Side-chain choices for a minibinder against a thioredoxin domain-containing protein

The site on this thioredoxin domain-containing protein poses a mixed chemical problem. Aromatic rings on its loops lie among acidic, basic and neutral polar side chains, so a partner has to cover greasy surface while accommodating groups that are comfortable in water.

The target sequence is: MKTVLALTLFLNLLAAPRLAPLWQTNLEQAKNEAKAGHKLILLYFSGSDWCGPCIKLKKEIYESDAFTTYADKQLVLVRADFPRAKKNQLSAEQTAHNESLAERYNPDGQFPMTVLLDANGKVLRNWSGYPASLTLQSLINDIDAAAAAH

The starting binder, 73 residues long, is: QPPSPEAVERFEPVYKYTLWRARRERRLENGEEPEEEEDDDDPEENQRLLQRLFRKNPEAKRRYIKMYHRYMQ

All structures here are computed, and so is every verdict on whether an edit helps, hurts or leaves binding alone; nothing is measured. Each variant is made from the best binder so far, called the parent, and compared with it. Edited residues always belong to the binder.

The first variant changes arginine 24 to glutamine in helix 1. Arg24 lies against target Thr95 and Glu99 and forms a salt bridge with the latter. Under this edit, predicted affinity goes down sharply. No reliable bound arrangement emerges, so any reason is an inference, but glutamine is shorter and neutral and cannot replace the charge pair.

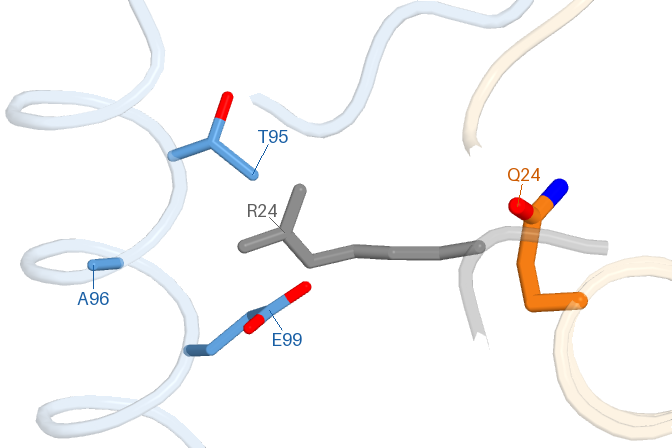
Arginine 24 to glutamine beside target Thr95, Ala96 and Glu99, with the old side chain gray, the new one orange and target residues blue. These views use one predicted model apiece and draw its polar contacts as dashes; the description keeps to bonds found in a majority of the models.

In helix 3, tyrosine 71 to histidine replaces a residue that hydrogen bonds to target Gln110. Assuming the binder acquires this edit, the complex is expected to be much less stable. The binder cannot be placed with confidence. Histidine can hydrogen bond too, but it may fall short of where the tyrosine hydroxyl reaches.

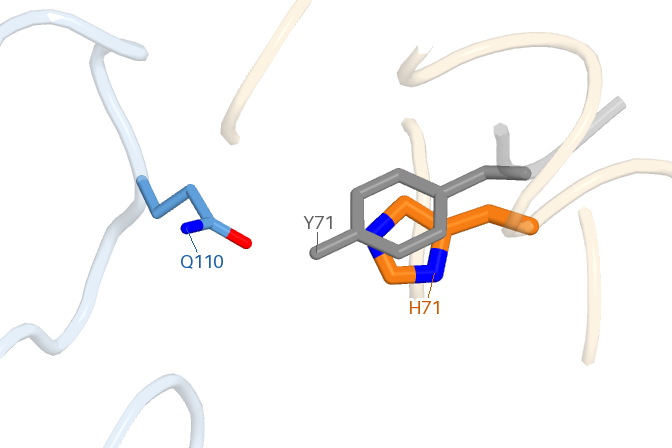
Tyrosine 71 to histidine, with target Gln110.

The next variant pairs arginine 24 to leucine with arginine 63 to methionine. Arg24 bridges to target Glu99, while Arg63, in helix 3, bridges to target Glu103 and rests on Pro107. Once both edits are made, the modelled interaction is severely undermined, and its geometry is uncertain. Losing the partners of two glutamates is a plausible cause, though the edits' separate shares are unknown.

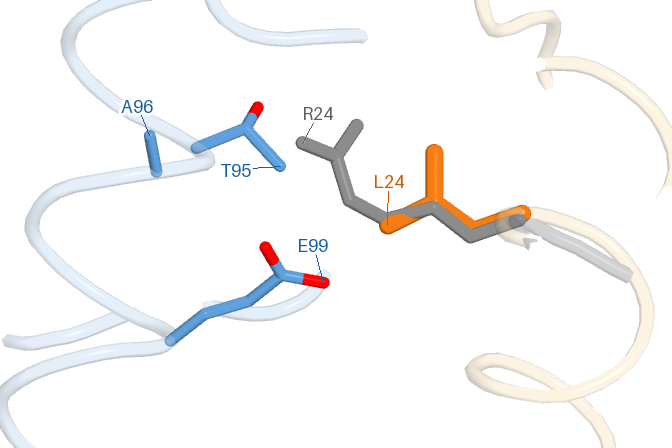
Arginine 24 to leucine, overlaid on the parent's pose, with target Thr95, Ala96 and Glu99.

Methionine 67 to lysine alters a helix 3 residue that nestles against target Asp108 and Gln110. Next to the parent, this variant is predicted to bind far worse. There is no dependable structure to inspect. Lysine beside an aspartate sounds attractive, but a charged tip may be costly to strip of water where methionine fits snugly.

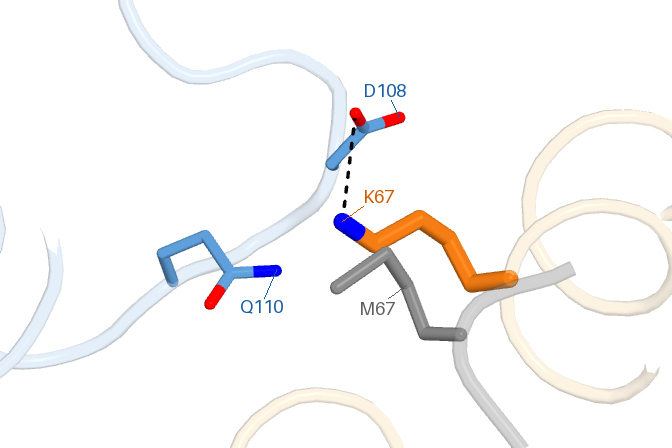
Methionine 67 to lysine, with target Asp108 and Gln110.

Proline 13 to tryptophan comes together with glutamate 36 to glutamine. Pro13, in helix 1, sits on target Phe111, and Glu36, in the loop after that helix, grazes target Lys86. Under these edits, computed affinity drops steeply, leaving no trustworthy pose. Tryptophan may be too bulky for the spot, although the lost loop charge could also contribute.

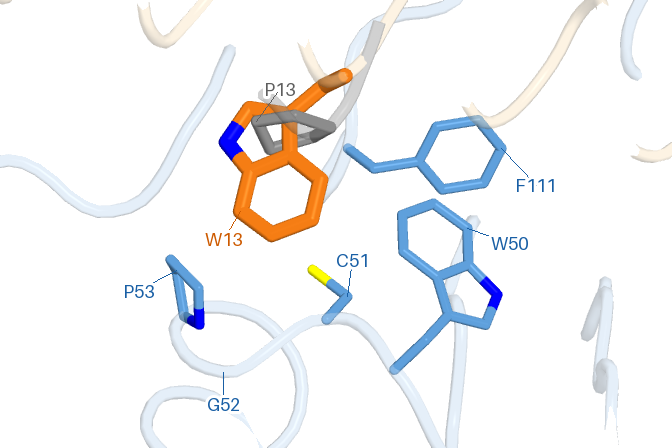
Proline 13 to tryptophan, with target Trp50, Cys51, Pro53 and Phe111.

Aspartate 39 to threonine changes a loop residue that only brushes target Arg84. With this edit, the complex is predicted to be more stable. Thr39 has no lasting contact with the target, so the contacts do not explain the gain. This variant becomes the parent.

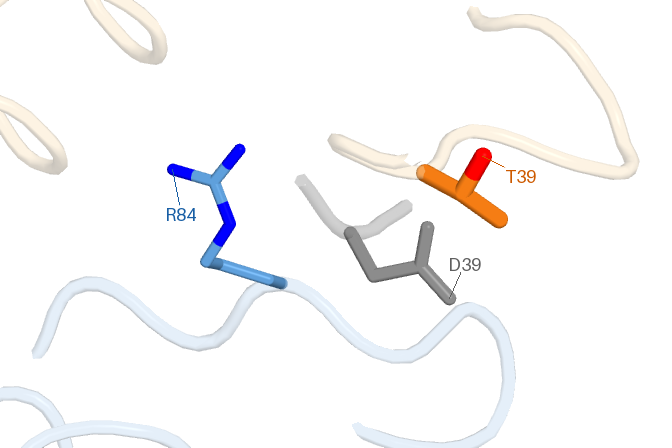
Aspartate 39 to threonine, with target Arg84.

Arginine 24 to serine returns to the residue lying on target Thr95 and Glu99. Once it is made, the predicted interaction is greatly weakened, with no clear binding geometry. Glutamine and serine each fare badly as single edits, which suggests that polarity alone cannot stand in for arginine's reach and charge.

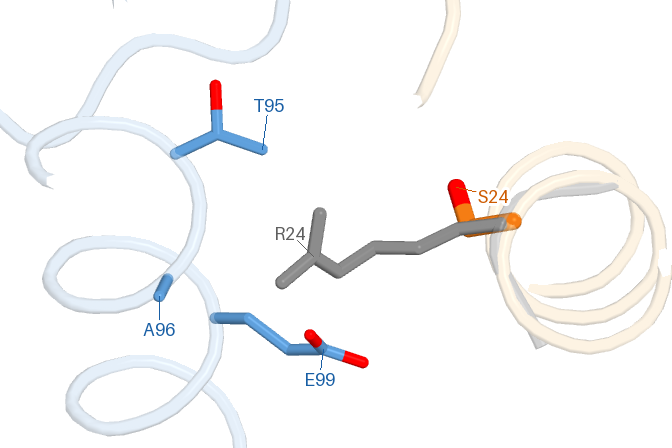
Arginine 24 to serine, overlaid on the parent's pose, with target Thr95, Ala96 and Glu99.

Two loop edits follow, glutamate 36 to aspartate and threonine 39 to glutamine. Glu36 skims target Lys86, and Thr39 has no regular partner. Compared with the parent, the variant binds better in the prediction. Asp36 settles against target Lys86, binder Arg23 now leans on target Arg84, and Gln39 makes no persistent contact. An acid near a lysine makes chemical sense, but this comparison cannot assign the credit. Both edits are carried forward.

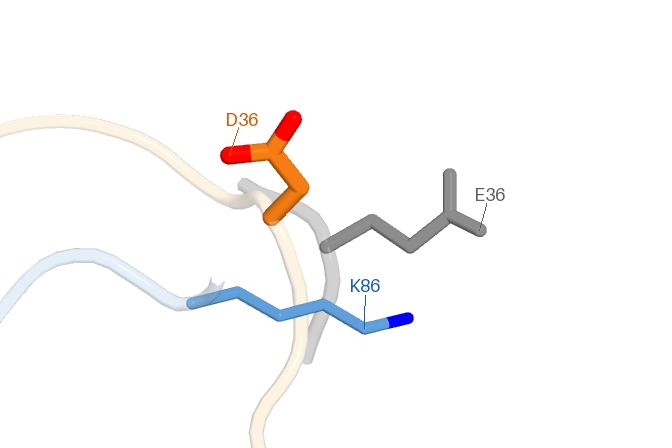
Glutamate 36 to aspartate beside target Lys86, with the old binder overlaid on the new pose.

Threonine 18 to valine is combined with lysine 66 to arginine. Thr18, in helix 1, has no consistent target contact, while Lys66, in helix 3, forms a salt bridge with target Asp108. Under this pair, predicted affinity falls a long way, and no convincing complex results. Arginine keeps the charge, so its broader head may fit poorly, or valine may disturb helix 1.

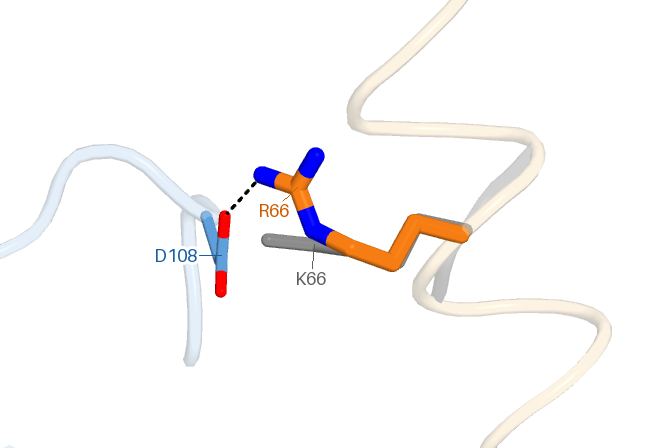
Lysine 66 to arginine, with target Asp108.

Arginine 70 to lysine affects a helix 3 residue with no stable hold on the target. Assuming this edit, the modelled complex is about as stable as before. Lys70 just reaches target Gln110. Elsewhere, contacts shuffle: binder Pro13 replaces Tyr17 against target Trp50, for example, and binder Glu9 meets target Pro53. The position seems peripheral, and the parent stays.

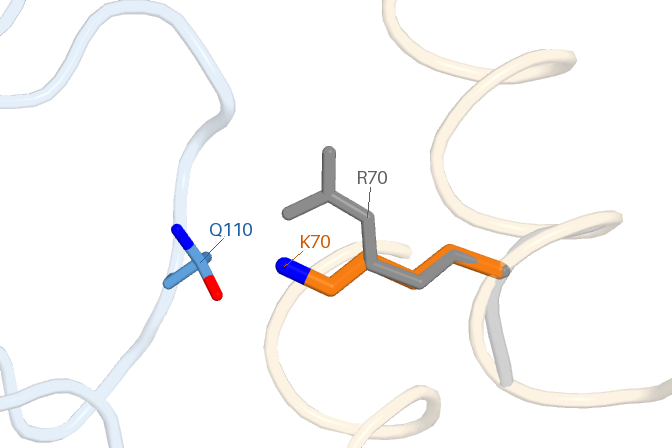
Arginine 70 to lysine, with target Gln110.

Arginine 23 to glutamine replaces a helix 1 residue that lies against target Arg84, positive charge near positive charge. Once this edit is made, the computed interaction is undermined. Gln23 keeps no regular target contact, and binder Tyr17 comes off target Trp50. Arginines can stack their flat ends together, so the packing may be worth more than the repulsion costs.

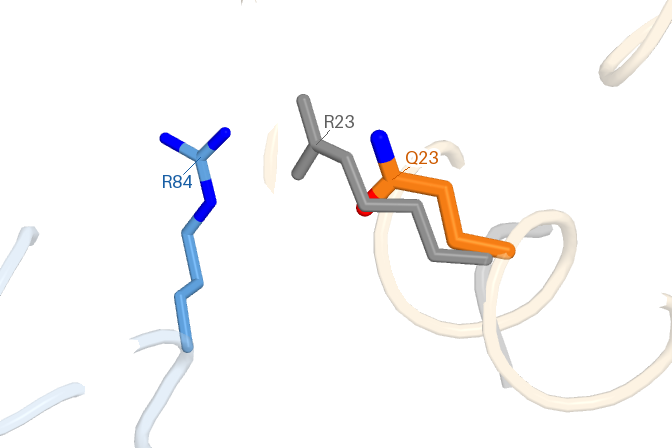
Arginine 23 to glutamine, with target Arg84.

Arginine 63 to tyrosine swaps the residue that pairs with target Glu103 and rests on Pro107. Next to the parent, this variant is expected to bind much worse. Its placement is unresolved, but the single edit shows that position 63 matters by itself, probably because a neutral, rigid ring cannot supply the salt bridge.

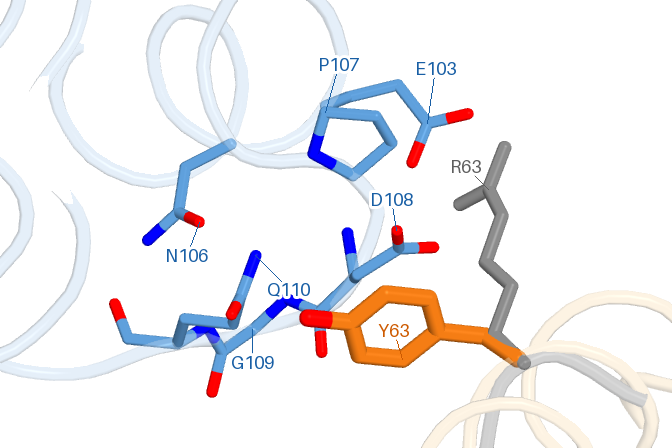
Arginine 63 to tyrosine, overlaid on the parent's pose, with target Glu103 and Asn106 through Gln110.

Tryptophan 20 to isoleucine changes a helix 1 residue that covers target Phe82, Thr95 and Glu99 and hydrogen bonds to the backbone of Phe82 and Pro83. Under this edit, predicted affinity holds roughly steady. Ile20 lies against target Trp50 and Arg84, binder Pro13 also reaches that tryptophan, and binder Arg23 leaves target Arg84. The new packing may offset what is lost, so even a well-connected residue can be replaceable. The parent keeps Trp20.

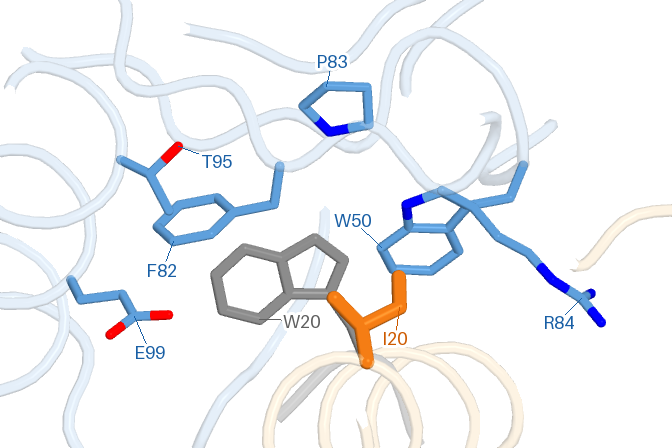
Tryptophan 20 to isoleucine, with target Trp50, Phe82, Pro83, Arg84, Thr95 and Glu99.

Aspartate 36 to glutamate restores the starting residue where Asp36 rests on target Lys86. With glutamate back, the complex is predicted to be about as stable as the parent's. Glu36 and target Lys86 share a hydrogen bond between their backbones. Either acid seems to serve, which hints that Gln39 mattered in the earlier paired gain despite lacking a steady partner. Asp36 is retained.

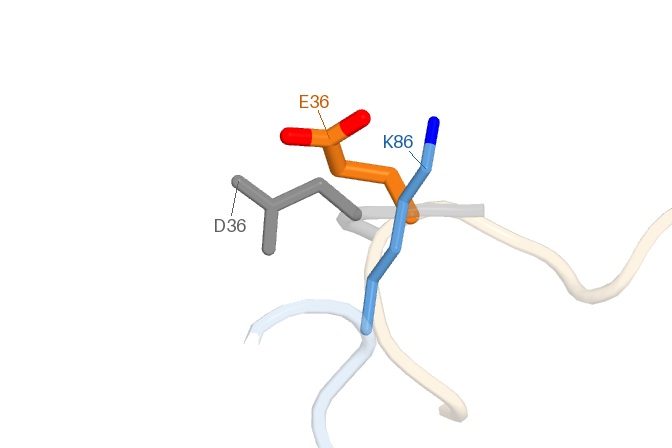
Aspartate 36 to glutamate, with target Lys86.

Glutamate 38 to tyrosine arrives with methionine 67 to lysine. In this parent, loop residue Glu38 has no sustained target contact, and Met67 still sits against target Asp108 and Gln110. Once both are made, the modelled interaction is badly weakened and no pose is credible. Lys67 was very damaging alone in an earlier parent, so it could account for this, and little can be said of Tyr38.

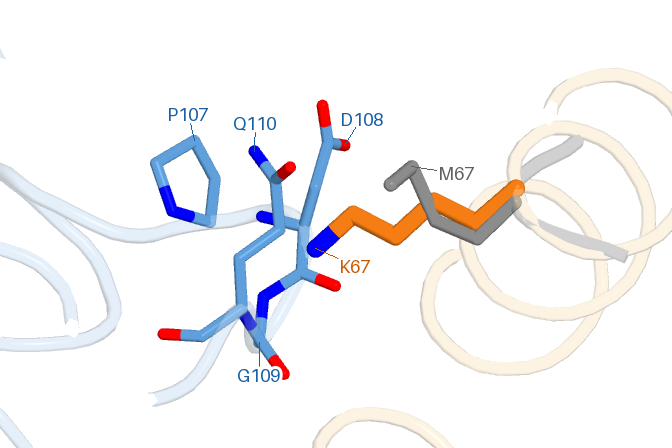
Methionine 67 to lysine, overlaid on the parent's pose, with target Pro107 through Gln110.

Another pair is valine 14 to tyrosine and arginine 52 to glutamate. Val14, in helix 1, lightly touches target Asp108, Gly109 and Gln110, while Arg52, in helix 2, has no steady partner on the target. Against the parent, the variant is predicted to bind far worse, with no settled pose. Tyrosine may crowd the target loop, or the charge reversal may unsettle the binder itself.

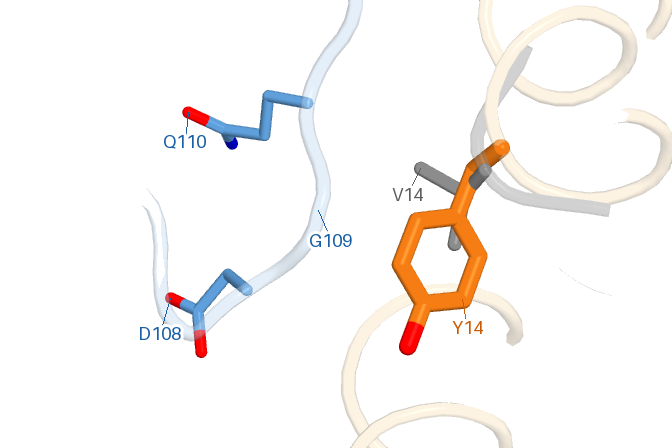
Valine 14 to tyrosine, with target Asp108, Gly109 and Gln110.

Glutamate 37 to tryptophan replaces a loop residue in glancing contact with target Arg84. Under this edit, computed affinity goes down. Trp37 lies on target Arg84 and binder Glu38 meets target Ala85, but binder Arg23 loses its contact with that arginine. The added packing apparently does not repay this loss and the removal of a negative charge near a basic patch.

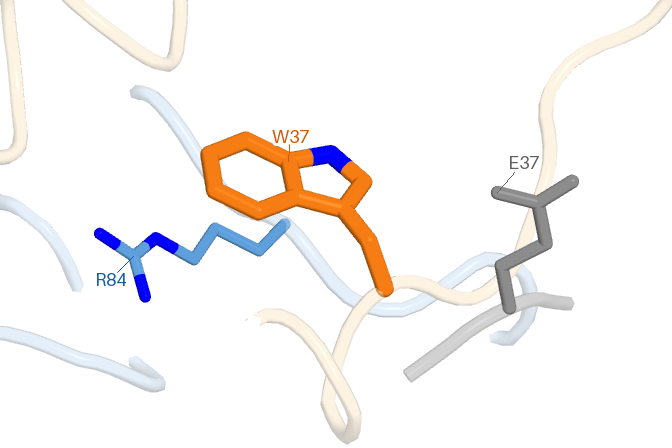
Glutamate 37 to tryptophan, with target Arg84.

Proline 13 to asparagine revisits the helix 1 residue on target Phe111. Assuming the binder acquires it, the complex is expected to be more stable. Asn13 touches both Trp50 and Phe111 of the target and hydrogen bonds to the latter's backbone. Nearby, binder Glu9 meets target Pro53, binder Arg10 hydrogen bonds to the backbone of target Ser128, and binder Val14 closes on target Gln110. A compact amide offers bonding that proline lacks, and may let this end of the helix seat better. The variant becomes the parent.

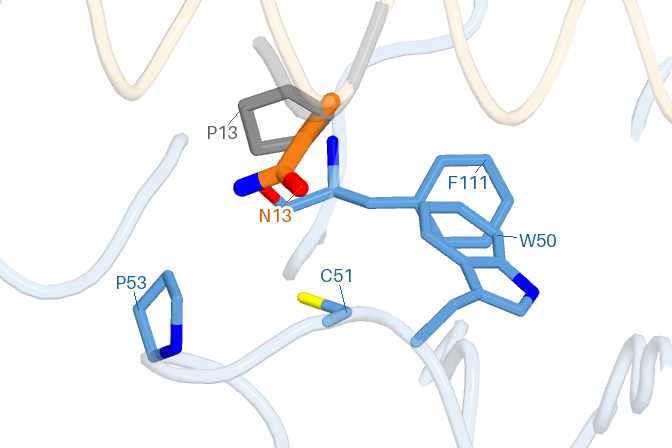
Proline 13 to asparagine, with target Trp50, Cys51, Pro53 and Phe111.

Proline 34 to glutamate is paired with glutamate 35 to aspartate in the loop. Pro34 rests on target Gln89, and Glu35 grazes target Lys86. Once these edits are made, the predicted interaction is essentially preserved. Glu34 brushes target Lys86, Asp35 has no lasting contact, and binder Asp40 gains a salt bridge to target Arg84. The loop seems to trade contacts of similar worth, and neither edit is kept.

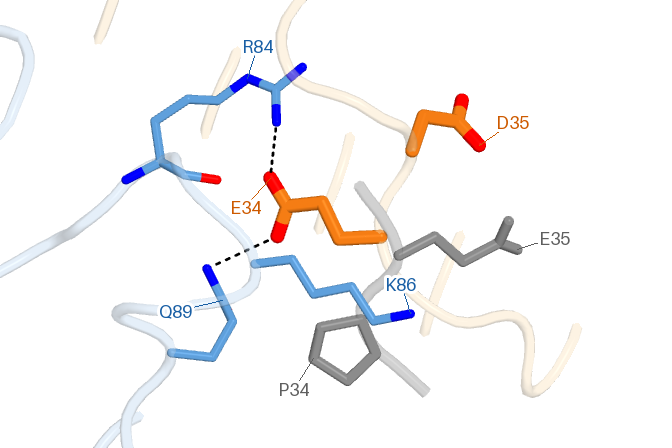
Proline 34 to glutamate and glutamate 35 to aspartate, with target Arg84, Lys86 and Gln89.

The best design overall carries Asn13, Asp36 and Gln39. It is predicted to bind far better than the start, and its interface is modelled with confidence.

Its sequence is: QPPSPEAVERFENVYKYTLWRARRERRLENGEEPEDEEQDDDPEENQRLLQRLFRKNPEAKRRYIKMYHRYMQ

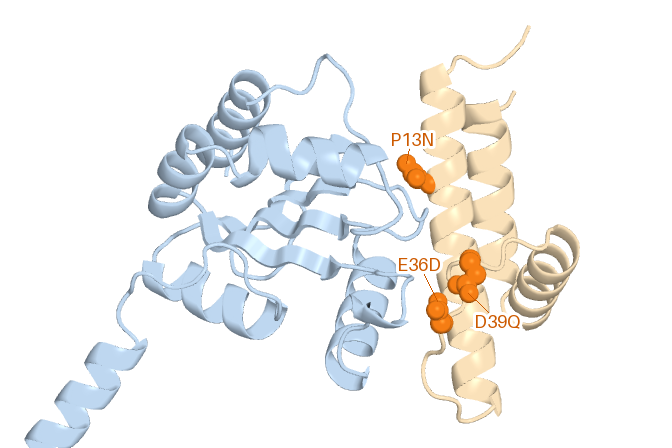
The final complex, with the target pale blue, the binder pale orange and side chains that differ from the start as orange spheres.

For this target, the predictions favor long positive side chains facing its acids: binder Arg24 at Glu99, binder Arg63 at Glu103 and, on less direct evidence, binder Lys66 at Asp108. Around target Gln110, they favor uncharged packing from binder Met67 and the hydrogen-bonding reach of binder Tyr71. The target's aromatic patch of Trp50, Phe82 and Phe111 is covered by helix 1, with a compact hydrogen-bonding residue at 13, Tyr17 (never varied), and either tryptophan or isoleucine at 20.

The predictions tolerate modest exchanges in the binder's acidic loop, which faces target Arg84 and Lys86, and prefer a neutral polar residue to aspartate at 39. They argue against neutralizing binder Arg23, Arg24 or Arg63, placing lysine at 67 or histidine at 71, and putting tryptophan at 37. Large aromatics at 13 and 14 also look risky, though each appears only alongside a second edit.